# Side-chain replacements in a minibinder against a DUF448 protein

The target is a DUF448 domain-containing protein from Actinomycetota.

Target sequence: MNPIRSCIGCRKRENPTMLLRVVCVEGKLFPDPRAIAPGRGAWVHQKCAGKAVEHGSFTRAYRCGAQCDGSELLHYINEMDAKDMKLK

Starting binder: PPPLSLADEMIVMMAADIIRRRRAQGGVSKEDIERLYQREIRELMRKVGLSEADAKRRLNALL

A model of the two together, with the target as the first chain:
């Protein structure tokens, strides 16, 4: 039985294959697309990740001190969106 | 070269994953992949503080 996860951004319940696992390392958020990094993970739709970072959803979940640094996660999301390669 | 912190290793692995996934998508020219590779090298140099040669060495090992 596959565990169902909620997107930390929109709270919709999804099959984990529809979501990206995110981990916090040294106060920085990193994507873990293969779900192999140690520790507690949060799950998010690719389309929800930007707002989740902006609204502090991960900071609250991970207790990153003042604010988790989402820059690496956002870099990954932007690159995974094919529109960055083809933006017109 | 000295071992990287876990956070810095994640940055390098993420860069490799970005390139590998773009190559796998299809419809992406070799020129576009080379441009992406060079950009990721510059990001590693900035974020981790690696020399260009060291960034290439580490990234290539994962590609």
């Amino acid at each position: 039985m596959n565990p169902i996860r909620s997107c930390i951004g929109c709270r919709k319940r999804e099959n984990p294959t529809m979501l990206l696992r995110v981990v916090c390392v040294e106060g920085k958020l990193f994507p873990d697309p293969r779900a192999i990094a140690p520790g507690r993970g949060a799950w998010v739709h690719q389309k929800c990740a930007g707002k989740a970072v902006e609204h502090g959803s991960f900071t609250r979940a991970y207790r990153c001190g003042a604010q988790c640094d989402g820059s690496e996660l956002l870099h990954y999301i932007n690159e995974m969106d094919a529109k960055d390669m083809k933006l017109k | 070269p000295p071992p990287l912190s876990l956070a810095d290793e994640m940055i390098v692995m993420m860069a490799a994953d970005i390139i590998r996934r773009r190559r796998a998508q299809g419809g992406v020219s070799k020129e576009d992949i080379e441009r992406l590779y060079q950009r990721e090298i510059r990001e590693l140099m900035r974020k981790v503080g690696l020399s260009e040669a060291d960034a290439k060495r580490r990234l290539n090992a994962l590609l």

All structures and outcomes here are computed predictions, and none has been tested by experiment.

## Round 1: A7H and M14W

Both replacements lie in the binder's first helix, where Ala7 rests on target Val25 and Phe30, and Met14 on target Pro31, Glu72 and Tyr76.

The modelled interface deteriorates, and the variant cannot be placed reliably. One or both rings may be too bulky. The starting design remains the parent sequence, the best so far, on which the next round builds.

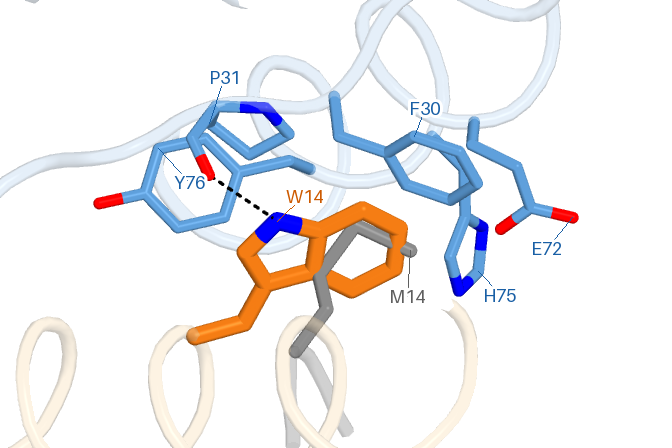
M14W near target Pro31, Glu72 and Tyr76, with the old side chain gray, the new one orange and target residues blue. Each close-up shows one of several predicted models, with close polar atoms joined by dashes; the text goes by what most predictions agree on, which may be fewer bonds.

## Round 2: M10L and M13H

In the same helix, Met10 touches target Phe30, while Met13 has no steady partner.

The pair is computed to be favorable and enters the parent sequence. Leu10 meets target Phe30, Asp32 and Ile36, and His13 also reaches that isoleucine. Binder Leu6 gains target Ala37, though binder Ile18 loses target Met80. Better coverage around target Ile36 probably helps, and either replacement could supply it.

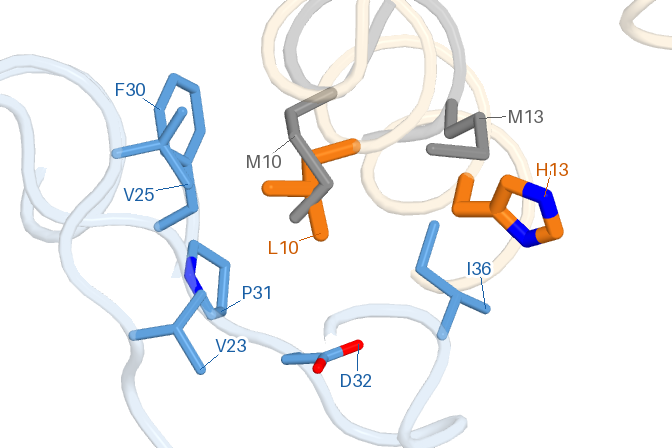
M10L and M13H with target Phe30, Asp32 and Ile36.

## Round 3: A7W and M14F

Binder Ala7 now leans on target Phe30, and binder Met14 still lies against target Pro31, Glu72 and Tyr76.

With both made aromatic, the modelled interaction gets far weaker and no dependable binding mode emerges. As in round 1, crowding is plausible: a hydrophobic side chain suits a nonpolar surface only if it fits.

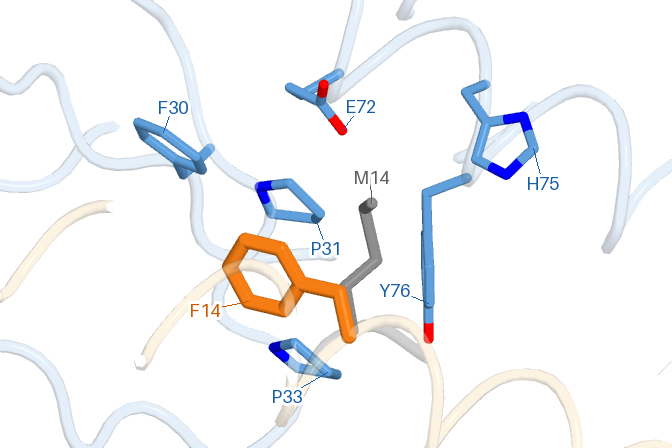
M14F among target Pro31, Glu72 and Tyr76.

## Round 4: L10M and E40K

Binder Leu10, on target Phe30, Asp32 and Ile36, returns to methionine. Glu40, in the binder's second helix, sits near the similarly negative target Glu79.

The modelled interface is essentially unchanged, so the parent sequence stays. Met10 keeps those three partners. Lys40 forms a salt bridge with target Glu79, but binder Glu43 now approaches that same acid, perhaps offsetting the attraction.

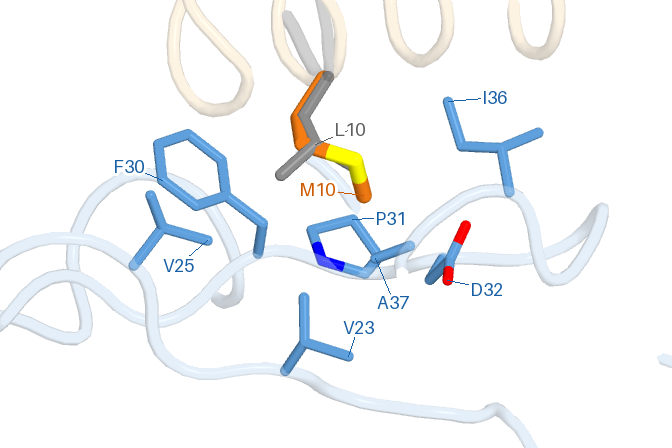
L10M beside target Phe30, Asp32 and Ile36.

## Round 5: L6F and A7G

Near the start of the first helix, Leu6 contacts target Val25 and Ala37, and binder Ala7 contacts target Phe30.

This combination is computed to be strongly unfavorable, leaving the binder's placement uncertain. Phenylalanine may fit poorly, while glycine removes a contacting methyl group and tends to loosen helices. Either could be responsible.

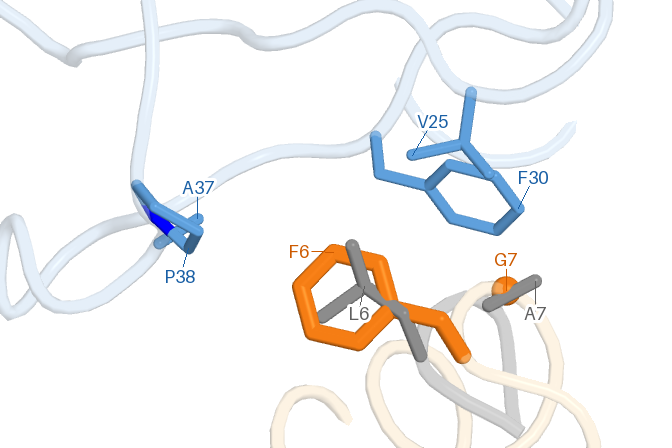
L6F and A7G with target Val25, Phe30 and Ala37.

## Round 6: M14N and D32E

Binder Met14 touches target Pro31, Glu72 and Tyr76. The binder's own Asp32, in its second helix, makes no lasting contact.

The modelled interaction holds about level, and neither replacement is kept. Asn14 still touches target Pro31 and Tyr76 and hydrogen-bonds to the proline's backbone, while binder Glu32 stays uninvolved. The new bond may compensate for the smaller nonpolar surface.

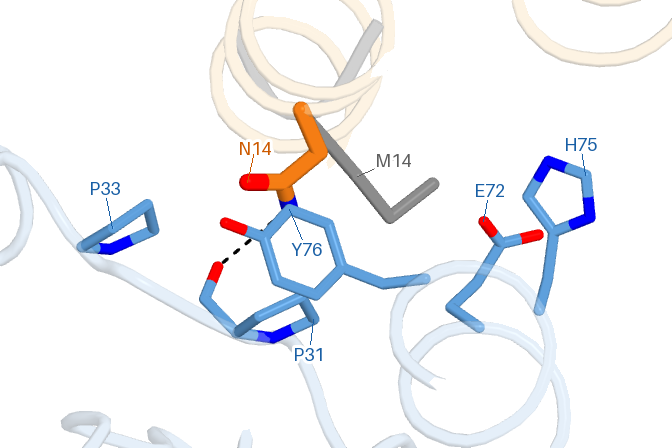
M14N with target Pro31, Glu72 and Tyr76.

## Round 7: A7P and R20E

Binder Ala7 sits against target Phe30. Farther along the first helix, Arg20 is close to another positive charge, target Arg34.

The modelled interface improves, and both replacements join the parent sequence. Pro7 covers target Val25 and Phe30, and binder Glu20 forms a salt bridge with target Arg34. That arginine also meets binder His13 and hydrogen-bonds to the backbone of binder Leu62. Binder Ile18 regains target Met80, while binder Met14 loses target Glu72.

Turning repulsion into attraction is a likely benefit. Proline, often tolerated in a helix's first turn, may also contribute compact packing.

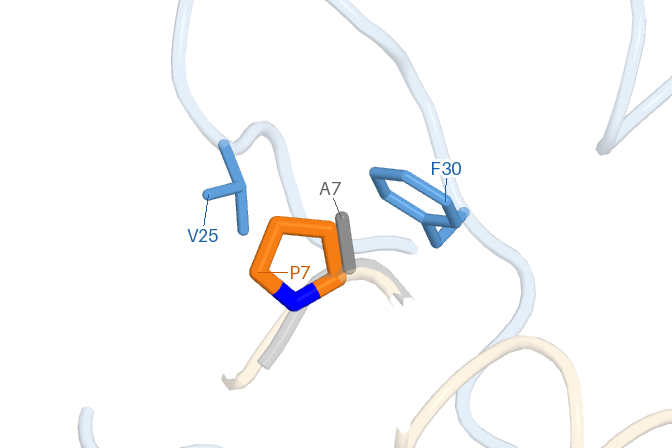
A7P against target Val25 and Phe30.

## Round 8: L6V and E20K

Binder Leu6 spans target Val25 and Ala37, and binder Glu20 pairs with target Arg34.

Here the modelled interaction gets weaker. The shorter Val6 only grazes its partners, and Lys20 puts positive charge back beside target Arg34, which loses its contacts with binder His13 and Leu62. This fits the charge argument of round 7, although reduced packing could matter too.

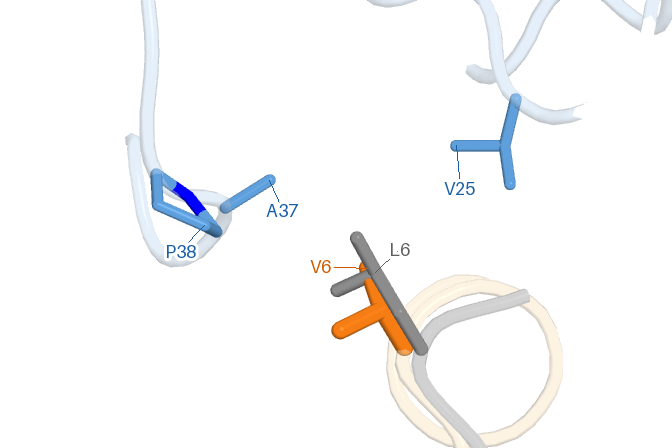
L6V near target Val25, Ala37 and Pro38.

## Round 9: R21W and Q25K

Binder Arg21 lies against target Met80. Gln25, in the loop after the first helix, touches target Asp84 and Met85 and hydrogen-bonds to the aspartate's backbone.

The modelled interface deteriorates sharply, with no trustworthy arrangement of the two chains. Tryptophan may be too rigid to stand in for arginine, and lysine may not reproduce glutamine's backbone bond.

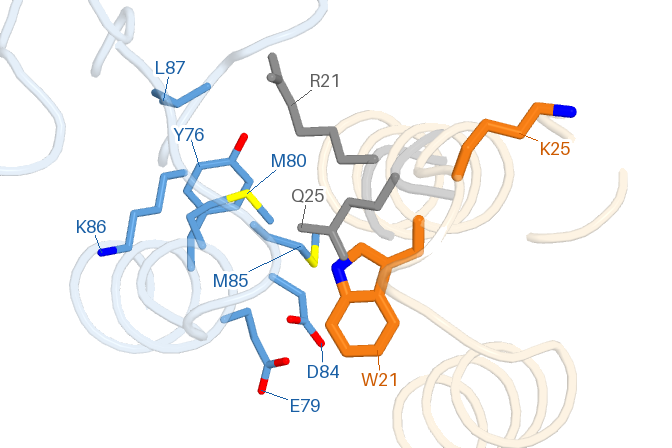
R21W and Q25K overlaid on the parent's pose, near target Met80, Asp84 and Met85.

## Round 10: E9A and E40K

In the first helix, Glu9 only brushes target Ile36. Binder Glu40 still faces the like charge of target Glu79.

The modelled interaction gets much stronger, making this the new parent sequence. Ala9 remains marginal, while Lys40 forms a salt bridge with target Glu79. Binder Met14 and Arg21 gain target Glu72 and Met85, respectively, although binder Ile18 loses target Met80 and binder Arg22 nears the positive target Lys83.

The bridge is a tempting explanation, but it also forms in round 4 without a net gain. Removing Glu9, alanine's preference for helices, or the different surrounding sequence could account for the difference; the contacts do not settle it.

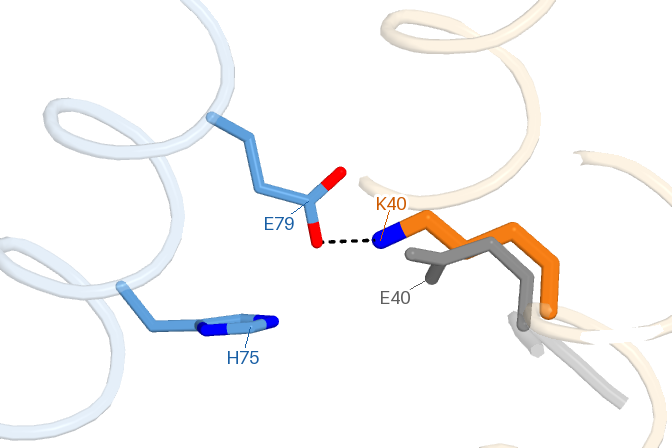
E40K with target His75 and Glu79.

## Round 11: D17S and R21V

Binder Asp17 touches target Pro33 and hydrogen-bonds to target Tyr76. One turn along, Arg21 stretches across target Met80, Met85 and Leu87.

Shortening both is computed to be highly unfavorable, and the binder finds no convincing position. Serine may fall short of the tyrosine, and valine probably cannot cover the surface that arginine's long chain does.

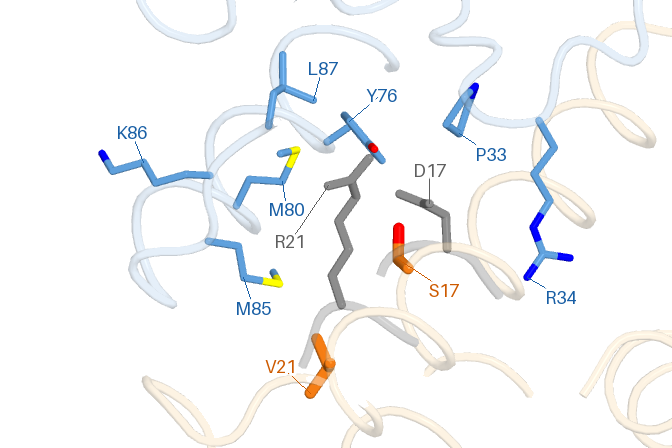
D17S and R21V laid onto the parent's pose, with target Pro33, Tyr76, Met80 and Met85.

## Round 12: L10Y and D17N

Binder Leu10 nestles among target Val23, Phe30, Asp32 and Ile36, while binder Asp17 engages target Pro33 and Tyr76.

The modelled interface deteriorates greatly. Tyr10 trades target Asp32 and Ile36 for Val25 and Ala37, and binder Asn17 keeps the tyrosine hydrogen bond but leaves the proline. Despite new contacts elsewhere, binder His13 loses target Arg34 and Ile36, and binder Leu6 loses target Ala37. The larger ring may push the helix off this target loop, or the lost negative charge may matter.

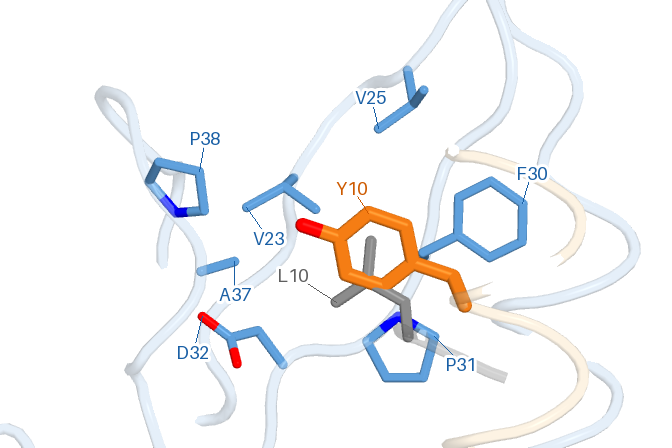
L10Y among target Val23, Val25, Phe30 and Ala37.

## Round 13: H13Q and A16D

Midway along the first helix, His13 rests on target Arg34 and Ile36, and binder Ala16 scarcely reaches that arginine.

The modelled interaction becomes far weaker. Yet Gln13 hydrogen-bonds to target Asp32 and the backbone of target Arg34, and binder Asp16 forms a salt bridge with the arginine. Elsewhere, binder Leu62 and Gln25 lose their hydrogen bonds to target Arg34 and Asp84, and binder Ile18 leaves target Met85. Those losses may outweigh the gains, since the local contacts alone do not explain the result.

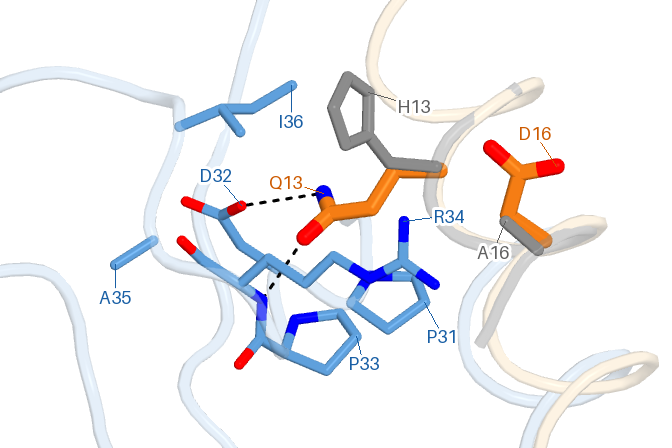
H13Q and A16D beside target Asp32, Arg34 and Ile36.

## Round 14: P7I and L36F

Binder Pro7 sits on target Val25 and Phe30. Leu36, in the binder's second helix, makes only glancing contact with target Glu79.

These replacements are computed to be very unfavorable, and the binding geometry is unresolved. Isoleucine could crowd position 7, as suspected for histidine and tryptophan, but the new phenylalanine cannot be excluded as the cause.

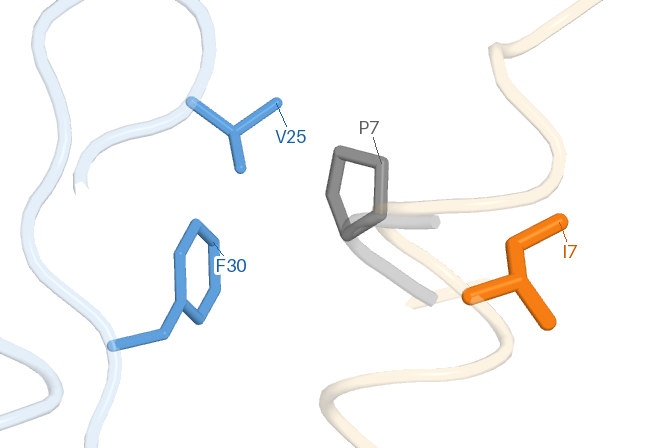
P7I superimposed on the parent's pose, with target Val25 and Phe30.

## Round 15: H13T and M14I

Binder His13 contacts target Arg34 and Ile36, and its neighbor Met14 contacts target Pro31, Glu72 and Tyr76.

The modelled interface deteriorates severely, yielding no reliable complex. Threonine and isoleucine both branch close to the backbone, which may restrict their fit, and threonine also favors helices only weakly.

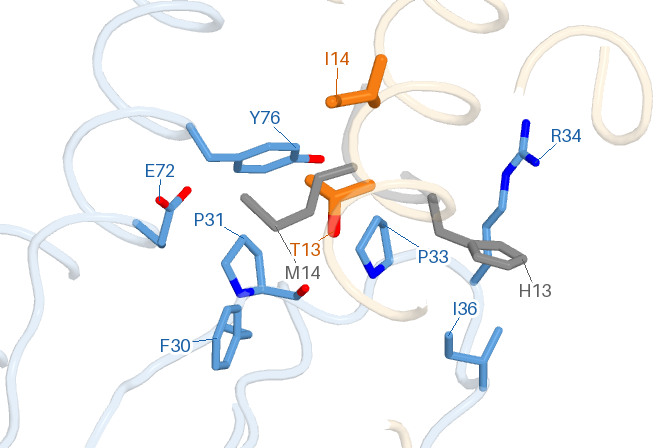
H13T and M14I placed on the parent's pose, near target Pro31, Arg34, Ile36 and Tyr76.

## Round 16: H13I and E43L

Binder His13 again starts on target Arg34 and Ile36. In the second helix, Glu43 lies near the negative target Glu79.

The modelled interaction gets much weaker. Ile13 touches target Pro33, Arg34 and Ile36, while binder Leu43 just skims target His75. Binder Leu10, Met14 and Ile18 lose target Val23, Glu72 and Met85, respectively. The first helix may be seated less well, outweighing any relief of repulsion.

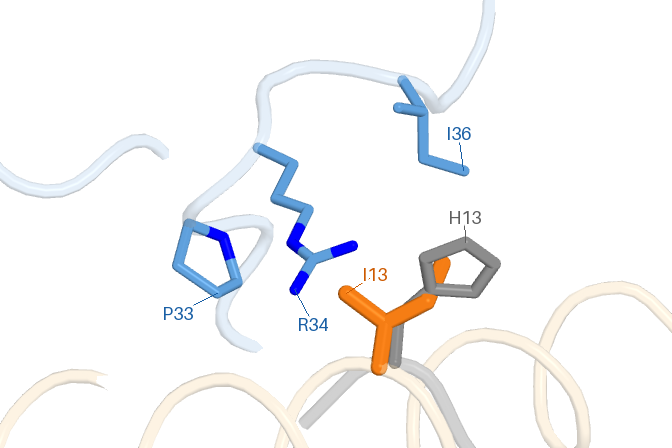
H13I with target Pro33, Arg34 and Ile36.

## Round 17: K40H and E43H

Both binder residues lie near target Glu79, Lys40 as a salt-bridge partner and Glu43 as a like charge.

The modelled interface is about as good as before, and the parent sequence is retained. His40 hydrogen-bonds to target His75 and touches target Glu79, while binder His43 hydrogen-bonds to target Glu72 and touches target His75. The first helix both gains and loses contacts. The new hydrogen bonds may roughly substitute for the salt bridge.

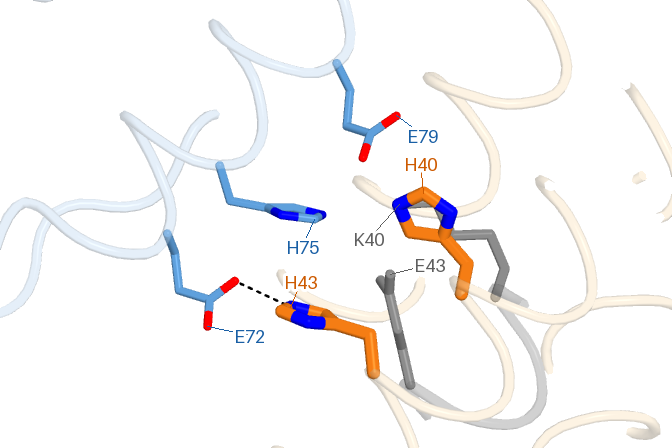
K40H and E43H facing target Glu72, His75 and Glu79.

## What this target wants from a binder

The best design comes from round 10 and carries A7P, E9A, M10L, M13H, R20E and E40K. Its interface is confidently predicted and computed to be far more favorable than the starting one.

Final binder: PPPLSLPDALIVHMAADIIERRRAQGGVSKEDIERLYQRKIRELMRKVGLSEADAKRRLNALL

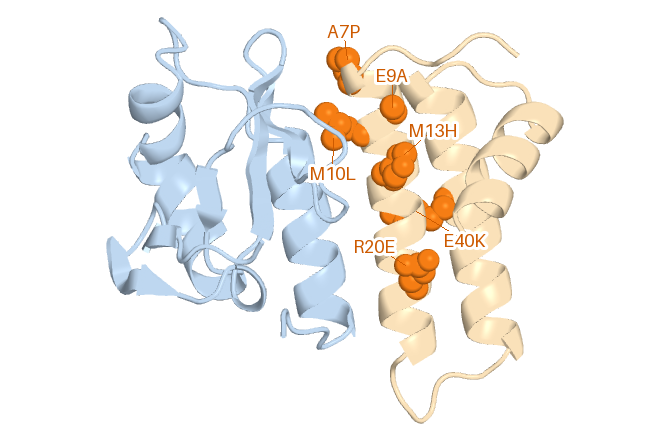
The final complex, with the target pale blue, the binder pale orange and side chains that differ from the start as orange spheres.

The predictions favor a first helix that lays moderately sized nonpolar residues, Leu6, Pro7, Leu10 and Ile11, over the patch around target Val25 and Phe30. Binder His13 covers target Arg34 and Ile36, and an acid at binder position 20 complements the arginine. Target Tyr76 is met by binder Met14, Asp17 and Ile18, with asparagine apparently tolerated at position 14. The binder's long Arg21 and hydrogen-bonding Gln25 hold the target's tail around Met85.

On the second helix, the favored design sets Arg39, Lys40 and Lys47 against target Glu79 and Glu72, though histidines at binder positions 40 and 43 together do about as well.

The predictions disfavor variants with aromatic rings at binder positions 6, 7, 10, 14 or 21, further replacement of His13, positive charge at 20, or shortened side chains at 17 and 21. Because every round pairs two replacements, these preferences for individual positions remain inferences.